The target was the FAD-binding domain of spinach chloroplast ferredoxin–NADP reductase, the enzyme that makes NADPH in photosynthesis. Its site combined a partly hydrophobic patch of β-strands with neighbouring loops, one bearing a phenylalanine among acidic residues.

Target sequence: KTPYVGRCLLNTKITGDDAPGETWHMVFSHEGEIPYREGQSVGVIPDGEDKNGKPHKLRLYSIASSALGDFGDAKSVSLCVKRLIYTNDAGETIKGVCSNFLCDLKPGAEVKLTGPVGKEMLM

Starting nanobody (VHH): EVQLVESGGGLVQPGGSLTLSCAASGFTPIIFMMAWYRQAPGKKRELVAGILSNGTTRYMDSVKGRFTISRDNAKNSVYLQMNSLRAEDTAVYYCATRLIIIRGGYYSGPTDLWGQGTLVTVSS

A model of the two together, with the target as the first chain:
């Protein structure tokens, strides 16, 4: 299963300064290779390797755009991602790998996408 | 509430030009994308052009090189410059956007919003 290499078109923090945490809205190109329906999810594979030198496992994110995408041409997909940060049992601040990768993307950056998935949301 | 208002439609000869405008009014929390669609009689509504808040654009093939979409973020407005108009461009043109609603710091889902449309007629 080979992921599609999409490109970040926009990534904007949408929560205000008073909000608990950060949520970002991001738009990725897929050029028709991810023909999703509303309610489905896409997989994202972060850049880099895990602590064992292996590629990161994908994480699923619910799609935030309609089936026509953010341009209305069915060639983009958007996500709304909360940046995951927590304190572990040792008191260390831990950043979720995929959520922080996504929230740090800049326009022009490549992103590895899979899917769509989510069969029970199809009509 | 938020409304999209299109203007600039009219009658023009083939080869002519028009500029369509679309303004968002009322409370507009975050607008990430604005696009123009068109619908000719008896046909399905189709995308013409779209633009993201950072200026990134996309065009359908049939209008590339003839139409230019732009936006003025300070006015929450988008424009469609239509040049070299052809009879097949005759349609009602609709402005559309995706609103992202944040309530109490939480994402509450996207809402699509459409304008009422403006008629463009290209005719001798």
């Amino acid at each position: 299963k080979t992921p599609y290499v999409g490109r970040c078109l926009l990534n904007t923090k949408i929560t205000g300064d008073d909000a608990p945490g950060e949520t970002w809205h991001m738009v990725f190109s897929h050029e028709g290779e991810i023909p999703y329906r509303e309610g489905q999810s896409v997989g994202v594979i972060p850049d880099g390797e895990d602590k064992n030198g292996k590629p990161h496992k994908l994480r699923l994110y619910s799609i935030a755009s309609s089936a026509l995408g953010d341009f209305g041409d069915a060639k983009s997909v958007s996500l709304c991602v909360k940046r995951l940060i927590y304190t572990n049992d040792a008191g260390e601040t831990i950043k979720g790998v995929c959520s922080n990768f996504l929230c740090d993307l800049k326009p022009g950056a490549e992103v590895k996408l899979t899917g769509p998935v989510g069969k029970e949301m199809l009509m | 509430e938020v409304q999209l208002v299109e203007s600039g439609g009219g009658l023009v000869q083939p080869g002519g030009s028009l500029t369509l405008s679309c303004a968002a009014s009322g409370f507009t929390p975050i607008i990430f994308m604005m696009a123009w669609y068109r619908q000719a009689p008896g046909k399905k509504r189709e995308l013409v052009a779209g633009i993201l808040s950072n200026g990134t654009t996309r065009y359908m093939d049939s209008v590339k090189g003839r139409f230019t979409i732009s936006r003025d973020n300070a006015k929450n407005s988008v424009y469609l410059q239509m040049n070299s108009l052809r009879a097949e461009d005759t349609a009602v043109y609709y402005c559309a956007t995706r609103l992202i609603i944040i309530r109490g710091g939480y994402y509450s889902g996207p809402t699509d919003l459409w304008g009422q449309g403006t008629l463009v007629t290209v005719s001798s």

All structures and outcomes described here were computed, and none was measured. Residues are numbered sequentially along each chain, not by an antibody scheme, and belong to the binder unless marked as the target's.

In the starting model, I30 and F32 of CDR1 lay against target I14, with F32 also covering target L10, T12 and H25. In CDR2, L52 and N54 met target L9, while R58 formed salt bridges with target E31 and D73. CDR3 paired R98 with target D70 and set I100 against target H25. Each mutant was made from the best design so far, the incumbent, and compared with it.

Y106L, in CDR3, left predicted affinity about the same. The tyrosine had rested on target P20, whereas the smaller leucine found no lasting partner. The pose shifted, bringing I100 onto target I14 and I102 onto target T15, which may have offset the loss. The edit was not kept.

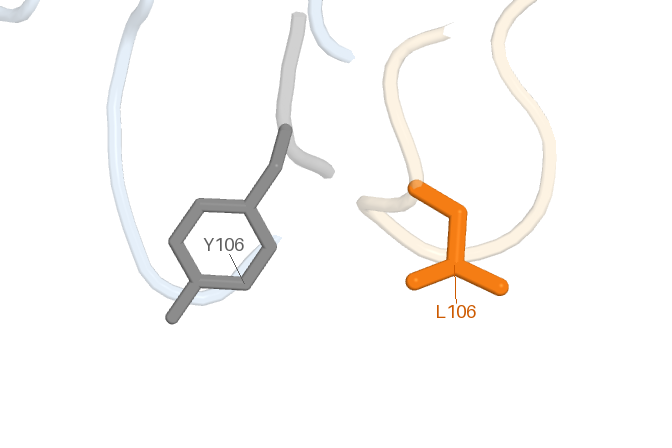
Y106L, with the old binder laid onto the new pose; close-ups show old side chains in gray, new ones in orange and target residues in blue, though none is near enough here. Only one of the repeated predictions is pictured each time, with dashes for its possible hydrogen bonds; the discussion ignores those that don't recur across predictions.

I30F, in CDR1, was predicted to be tolerated without benefit, so the starting design remained the incumbent. The ring extended beyond target I14 to target T12 and H25, but neighbouring F32 lost target L10, T12 and I14. The two rings apparently competed for one surface.

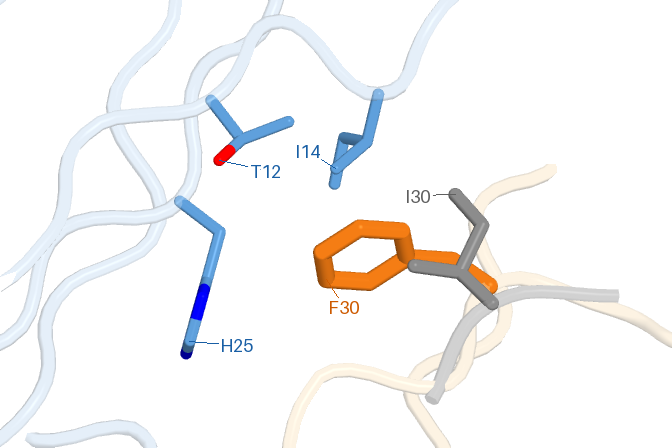
I30F beside target T12, I14 and H25.

With F32Y, also in CDR1, predicted affinity was far higher. Tyrosine kept target L10 and H25, exchanged target T12 and I14 for V27 and D70, and hydrogen-bonded to that aspartate. Its hydroxyl probably suited this border between nonpolar strand surface and acidic loop, adding a donor while preserving aromatic packing. This mutant became the incumbent.

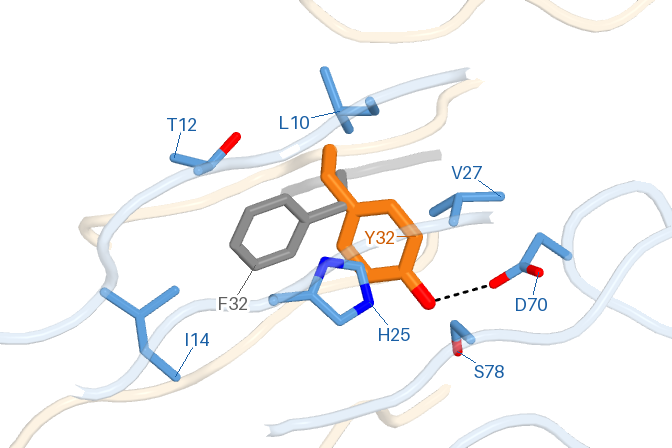
F32Y among target L10, T12, I14, H25, V27, D70 and S78.

The Y32F/R98H mutant was far less likely to bind, by the model, and was discarded. Phenylalanine could not make the hydrogen bond to target D70. R98 had been bonding to the backbone of target G69 and D70, whereas histidine, in a shifted pose, bonded to the backbone of target A64. Both edits gave up links to the acidic loop, and their effects could not be separated.

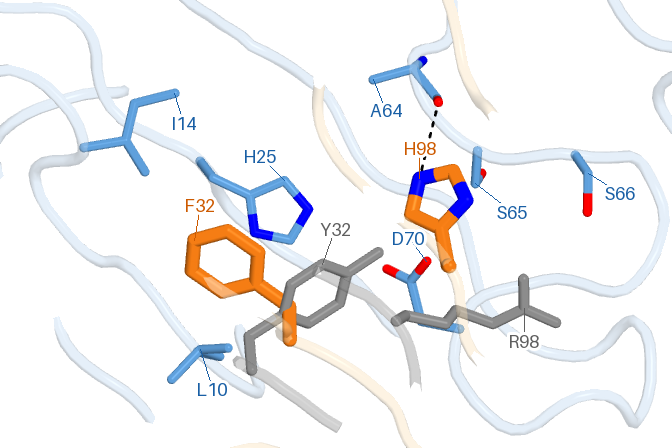
Y32F/R98H with target L10, I14, H25, A64, S65, S66 and D70.

R58V, in CDR2, lowered predicted affinity slightly and was not adopted. Valine still touched target F71, but the short, neutral side chain could not replace arginine's salt bridge to target D73, a plausible source of the small cost.

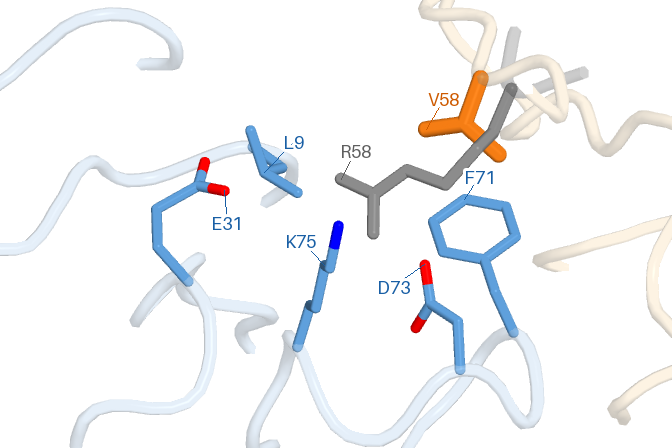
R58V near target L9, E31, F71, D73 and K75.

G50Y/I100N was predicted to be damaging, and the incumbent stood. The nanobody took a different pose, with Y50 on target L122 and N100 hydrogen-bonded to target S41 and S62. Before, G50 had only grazed target F71, and I100 had covered target I14 and H25. Either added bulk in CDR2 or lost hydrophobic packing in CDR3 could have displaced it.

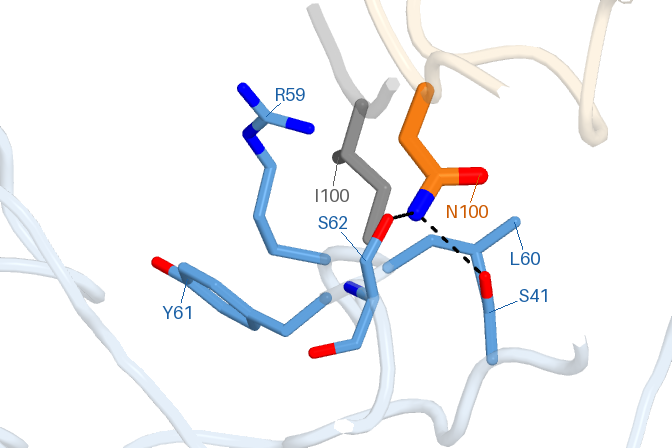
I100N near target S41, L60 and S62, with the old binder laid onto the new pose.

Predicted affinity was slightly higher for R98K/G109P, and both CDR3 edits were carried forward. Lysine stayed against target D70 without arginine's hydrogen bonds to the loop backbone, while position 109 had no stable contact before or after. The contacts did not explain the gain. Proline may have stiffened CDR3, but neither edit was tried alone.

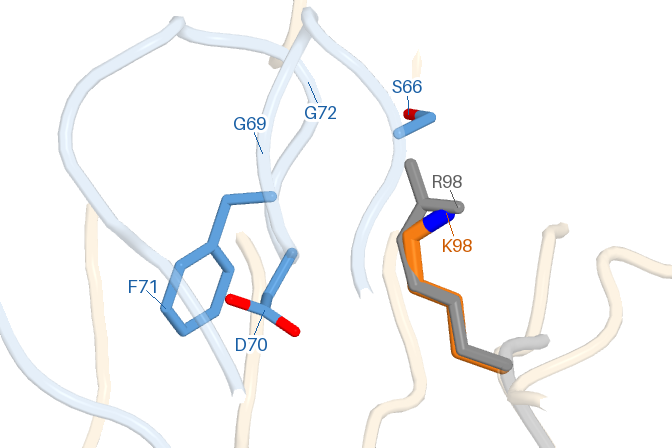
R98K beside target S66, G69, D70, F71 and G72.

Y32F on its own made binding far less likely in the model and was rejected. The ring still met target L10 and H25 but lost target V27 and D70, including the hydrogen bond. Since only a hydroxyl had been removed, this mutant was strong evidence for that group's importance.

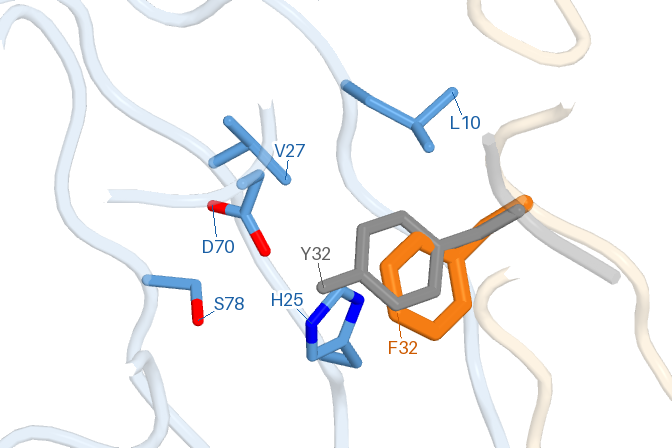
Y32F with target L10, H25, V27, D70 and S78.

L52Y/T56M/K98Y was predicted to be severely damaging and was dropped. The larger side chains did find partners: Y52 added target V27, M56 settled on target L9, and Y98 left target D70 to bond with target H25 and the backbone of target A64. Meanwhile, unedited Y32 lost its hydrogen bond to target D70. The new contacts seemed to come at the expense of a more valuable one.

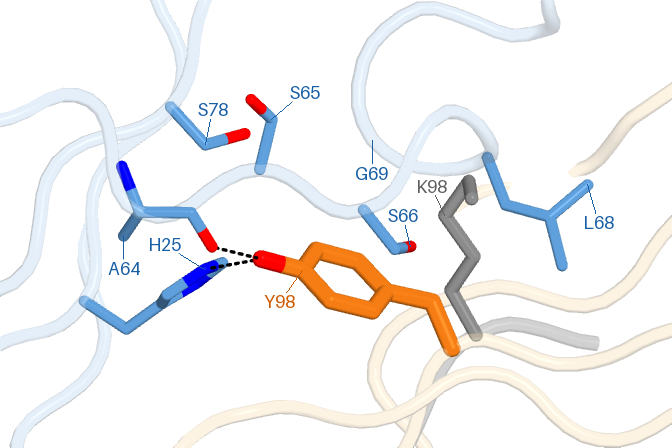
K98Y among target H25, A64, S66, L68 and G69.

For T28I/N54E/K98H, predicted affinity was far lower, leaving the incumbent in place. The model could not place this mutant reliably, so its contacts were unknown. T28 had lacked a regular partner, but N54 had bonded to the backbone of target L9, and K98 had lain against target D70. Disturbing either of those interactions might have contributed.

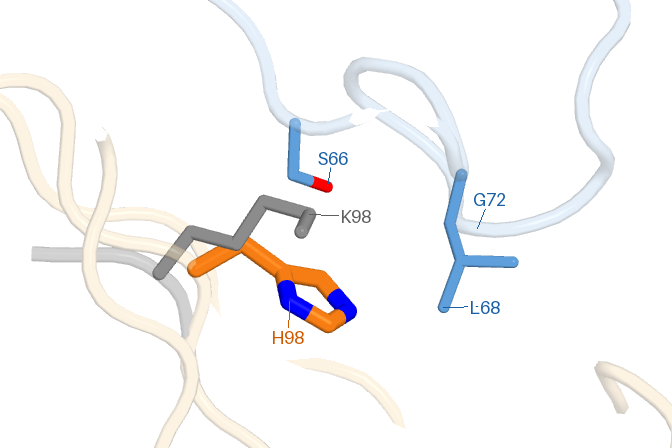
K98H near target S66, L68 and G72, with the old binder laid onto the new pose.

G50W/L52I/R58F was much less likely to bind, by the model, and was set aside. No trustworthy arrangement of the complex emerged. The original residues had all bordered target F71, so crowding there was a possible cause, as was the removal of R58's positive charge.

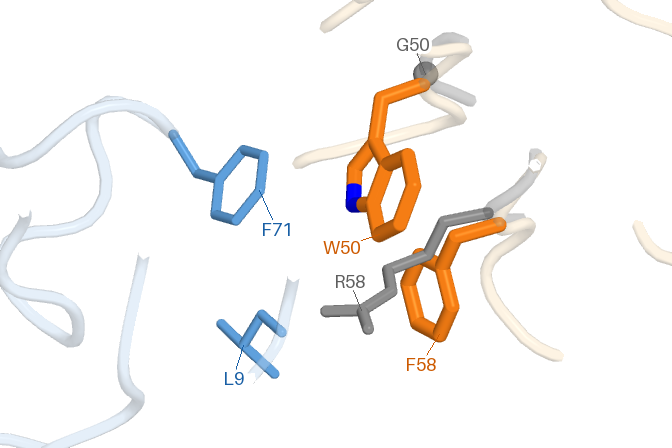
R58F and G50W near target L9 and F71, with the old binder laid onto the new pose.

Y32F/K98R sharply reduced predicted affinity and was not retained. Arginine formed a salt bridge with target D70, while F32 left that aspartate and returned to target T12 and I14. The charge pair evidently could not substitute for the tyrosine hydroxyl.

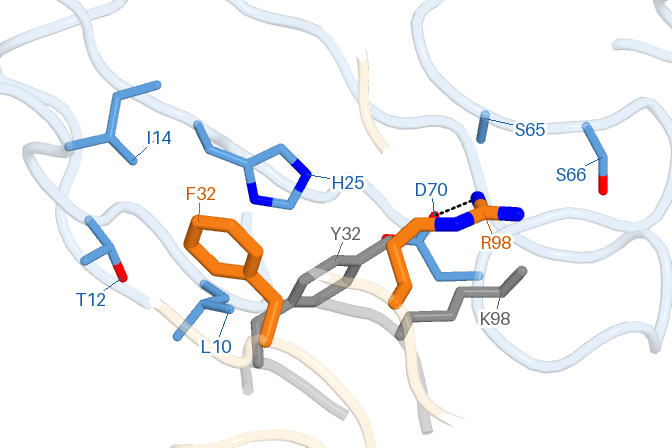
Y32F/K98R with target L10, T12, I14, H25, S66 and D70.

The model rated K98R/I100V as highly damaging, so the incumbent was unchanged. Arginine regained its bonds to the backbone of target G69 and D70. Valine kept target H25 but no longer reached target I14, and Y107 lost target I14 and T23. Because arginine had served nearly as well in an earlier incumbent, thinner hydrophobic packing was the likelier cause, although I100V was never isolated.

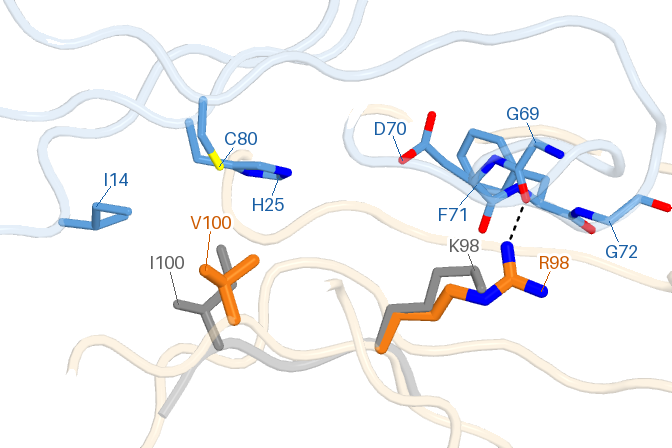
K98R/I100V with target I14, H25, G69, D70 and C80.

Y32F/K98H gave far lower predicted affinity and was abandoned. Histidine stayed on target D70 and bonded to the backbone of target G69, but F32 touched only target I14 and H25. The result matched every other removal of the Y32 hydroxyl, so it said little about histidine itself.

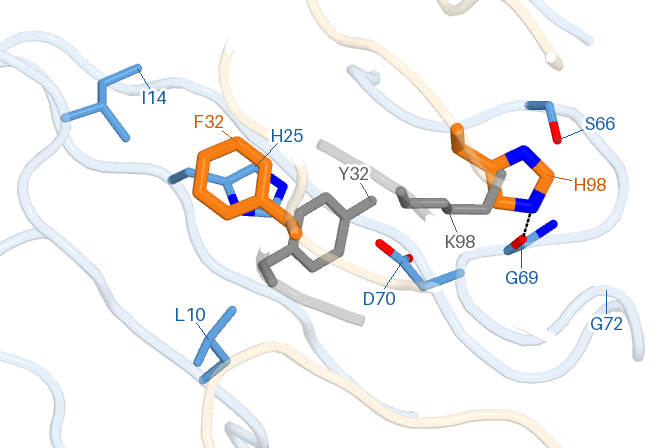
Y32F/K98H beside target L10, I14, H25, G69 and D70.

T56V/I102V/D112S was predicted to be advantageous and became the incumbent. Position 56 still only brushed target L9, V102 kept isoleucine's contact with target I14, and position 112 still had no consistent partner. The contacts thus offered no explanation. Removing a negative charge might have helped near an acidic site, but no single edit could be credited.

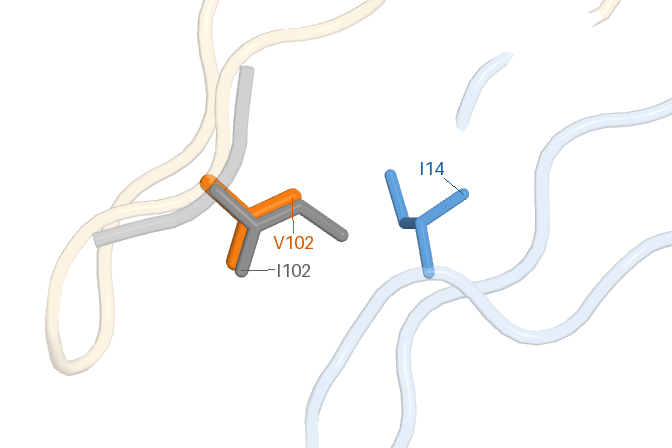
I102V beside target I14.

With I30F/S53W/I100F, the nanobody was less likely to bind, by the model, and the edits were not kept. F30 stayed on target I14, W53 lost serine's faint contact with target L10, and F100 added target C80. Elsewhere, Y32 lost target V27 and R58 lost its salt bridge to target D73, suggesting that the rings disturbed the surrounding fit.

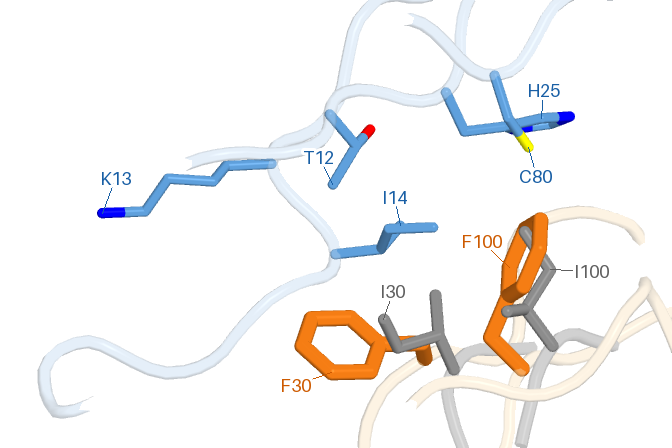
I100F and I30F among target T12, K13, I14, H25 and C80.

R58V, now made on the newer incumbent, lowered predicted affinity and was rejected. Valine again kept target F71 and gave up the salt bridge to target D73, while Y32 slipped off target V27. Added packing of framework Y37 and L47 against target F71 apparently did not compensate.

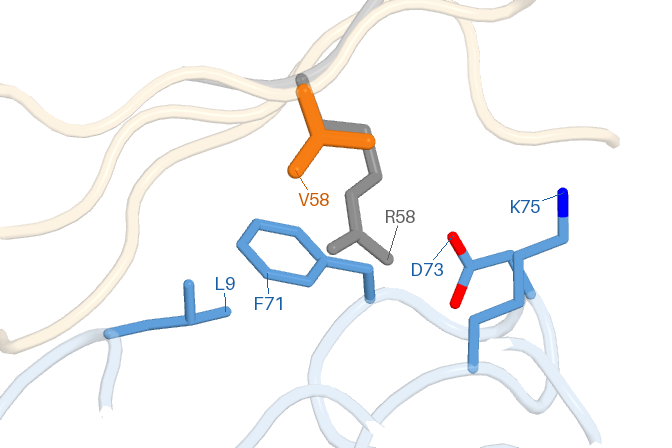
R58V with target L9, F71, D73 and K75.

The best design overall carried F32Y/T56V/R98K/I102V/G109P/D112S. Its predicted affinity was far higher than that of the start, and its interface was modelled with confidence.

Final sequence: EVQLVESGGGLVQPGGSLTLSCAASGFTPIIYMMAWYRQAPGKKRELVAGILSNGVTRYMDSVKGRFTISRDNAKNSVYLQMNSLRAEDTAVYYCATKLIIVRGGYYSPPTSLWGQGTLVTVSS

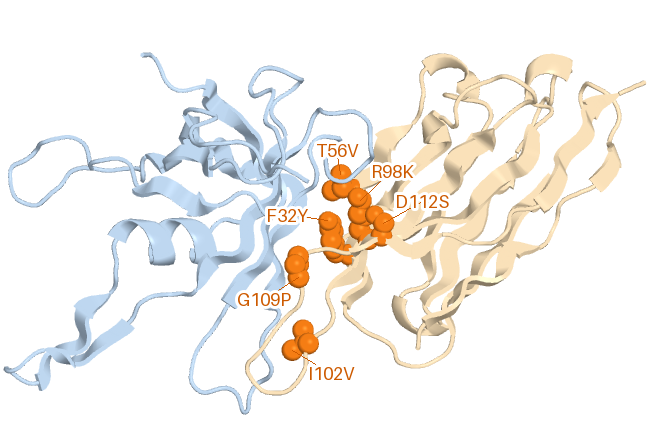
The whole final complex, with the target in pale blue, the binder in pale orange and side chains that differ from the start as orange spheres.

Above all, the predictions favored tyrosine at position 32, with its ring on target L10, H25 and V27 and its hydroxyl bonded to target D70. At the acidic loop, they preferred arginine to valine at position 58, opposite target D73, and accepted lysine or arginine at position 98. Around target I14, the best design used aliphatic side chains at positions 30, 100 and 102, supported by Y107, and every mutant that replaced I100 fared worse, though always alongside other edits. It also retained L52 and N54 against target L9 and L10, and M33 and Y37 at target F71.

The predictions argued against removing the Y32 hydroxyl or the R58 charge. Less directly, they disfavored combinations that put a large ring at position 50, or histidine or tyrosine at position 98. Extra contacts from bulkier side chains brought no predicted gain when they displaced existing hydrogen bonds and salt bridges to the acidic loop.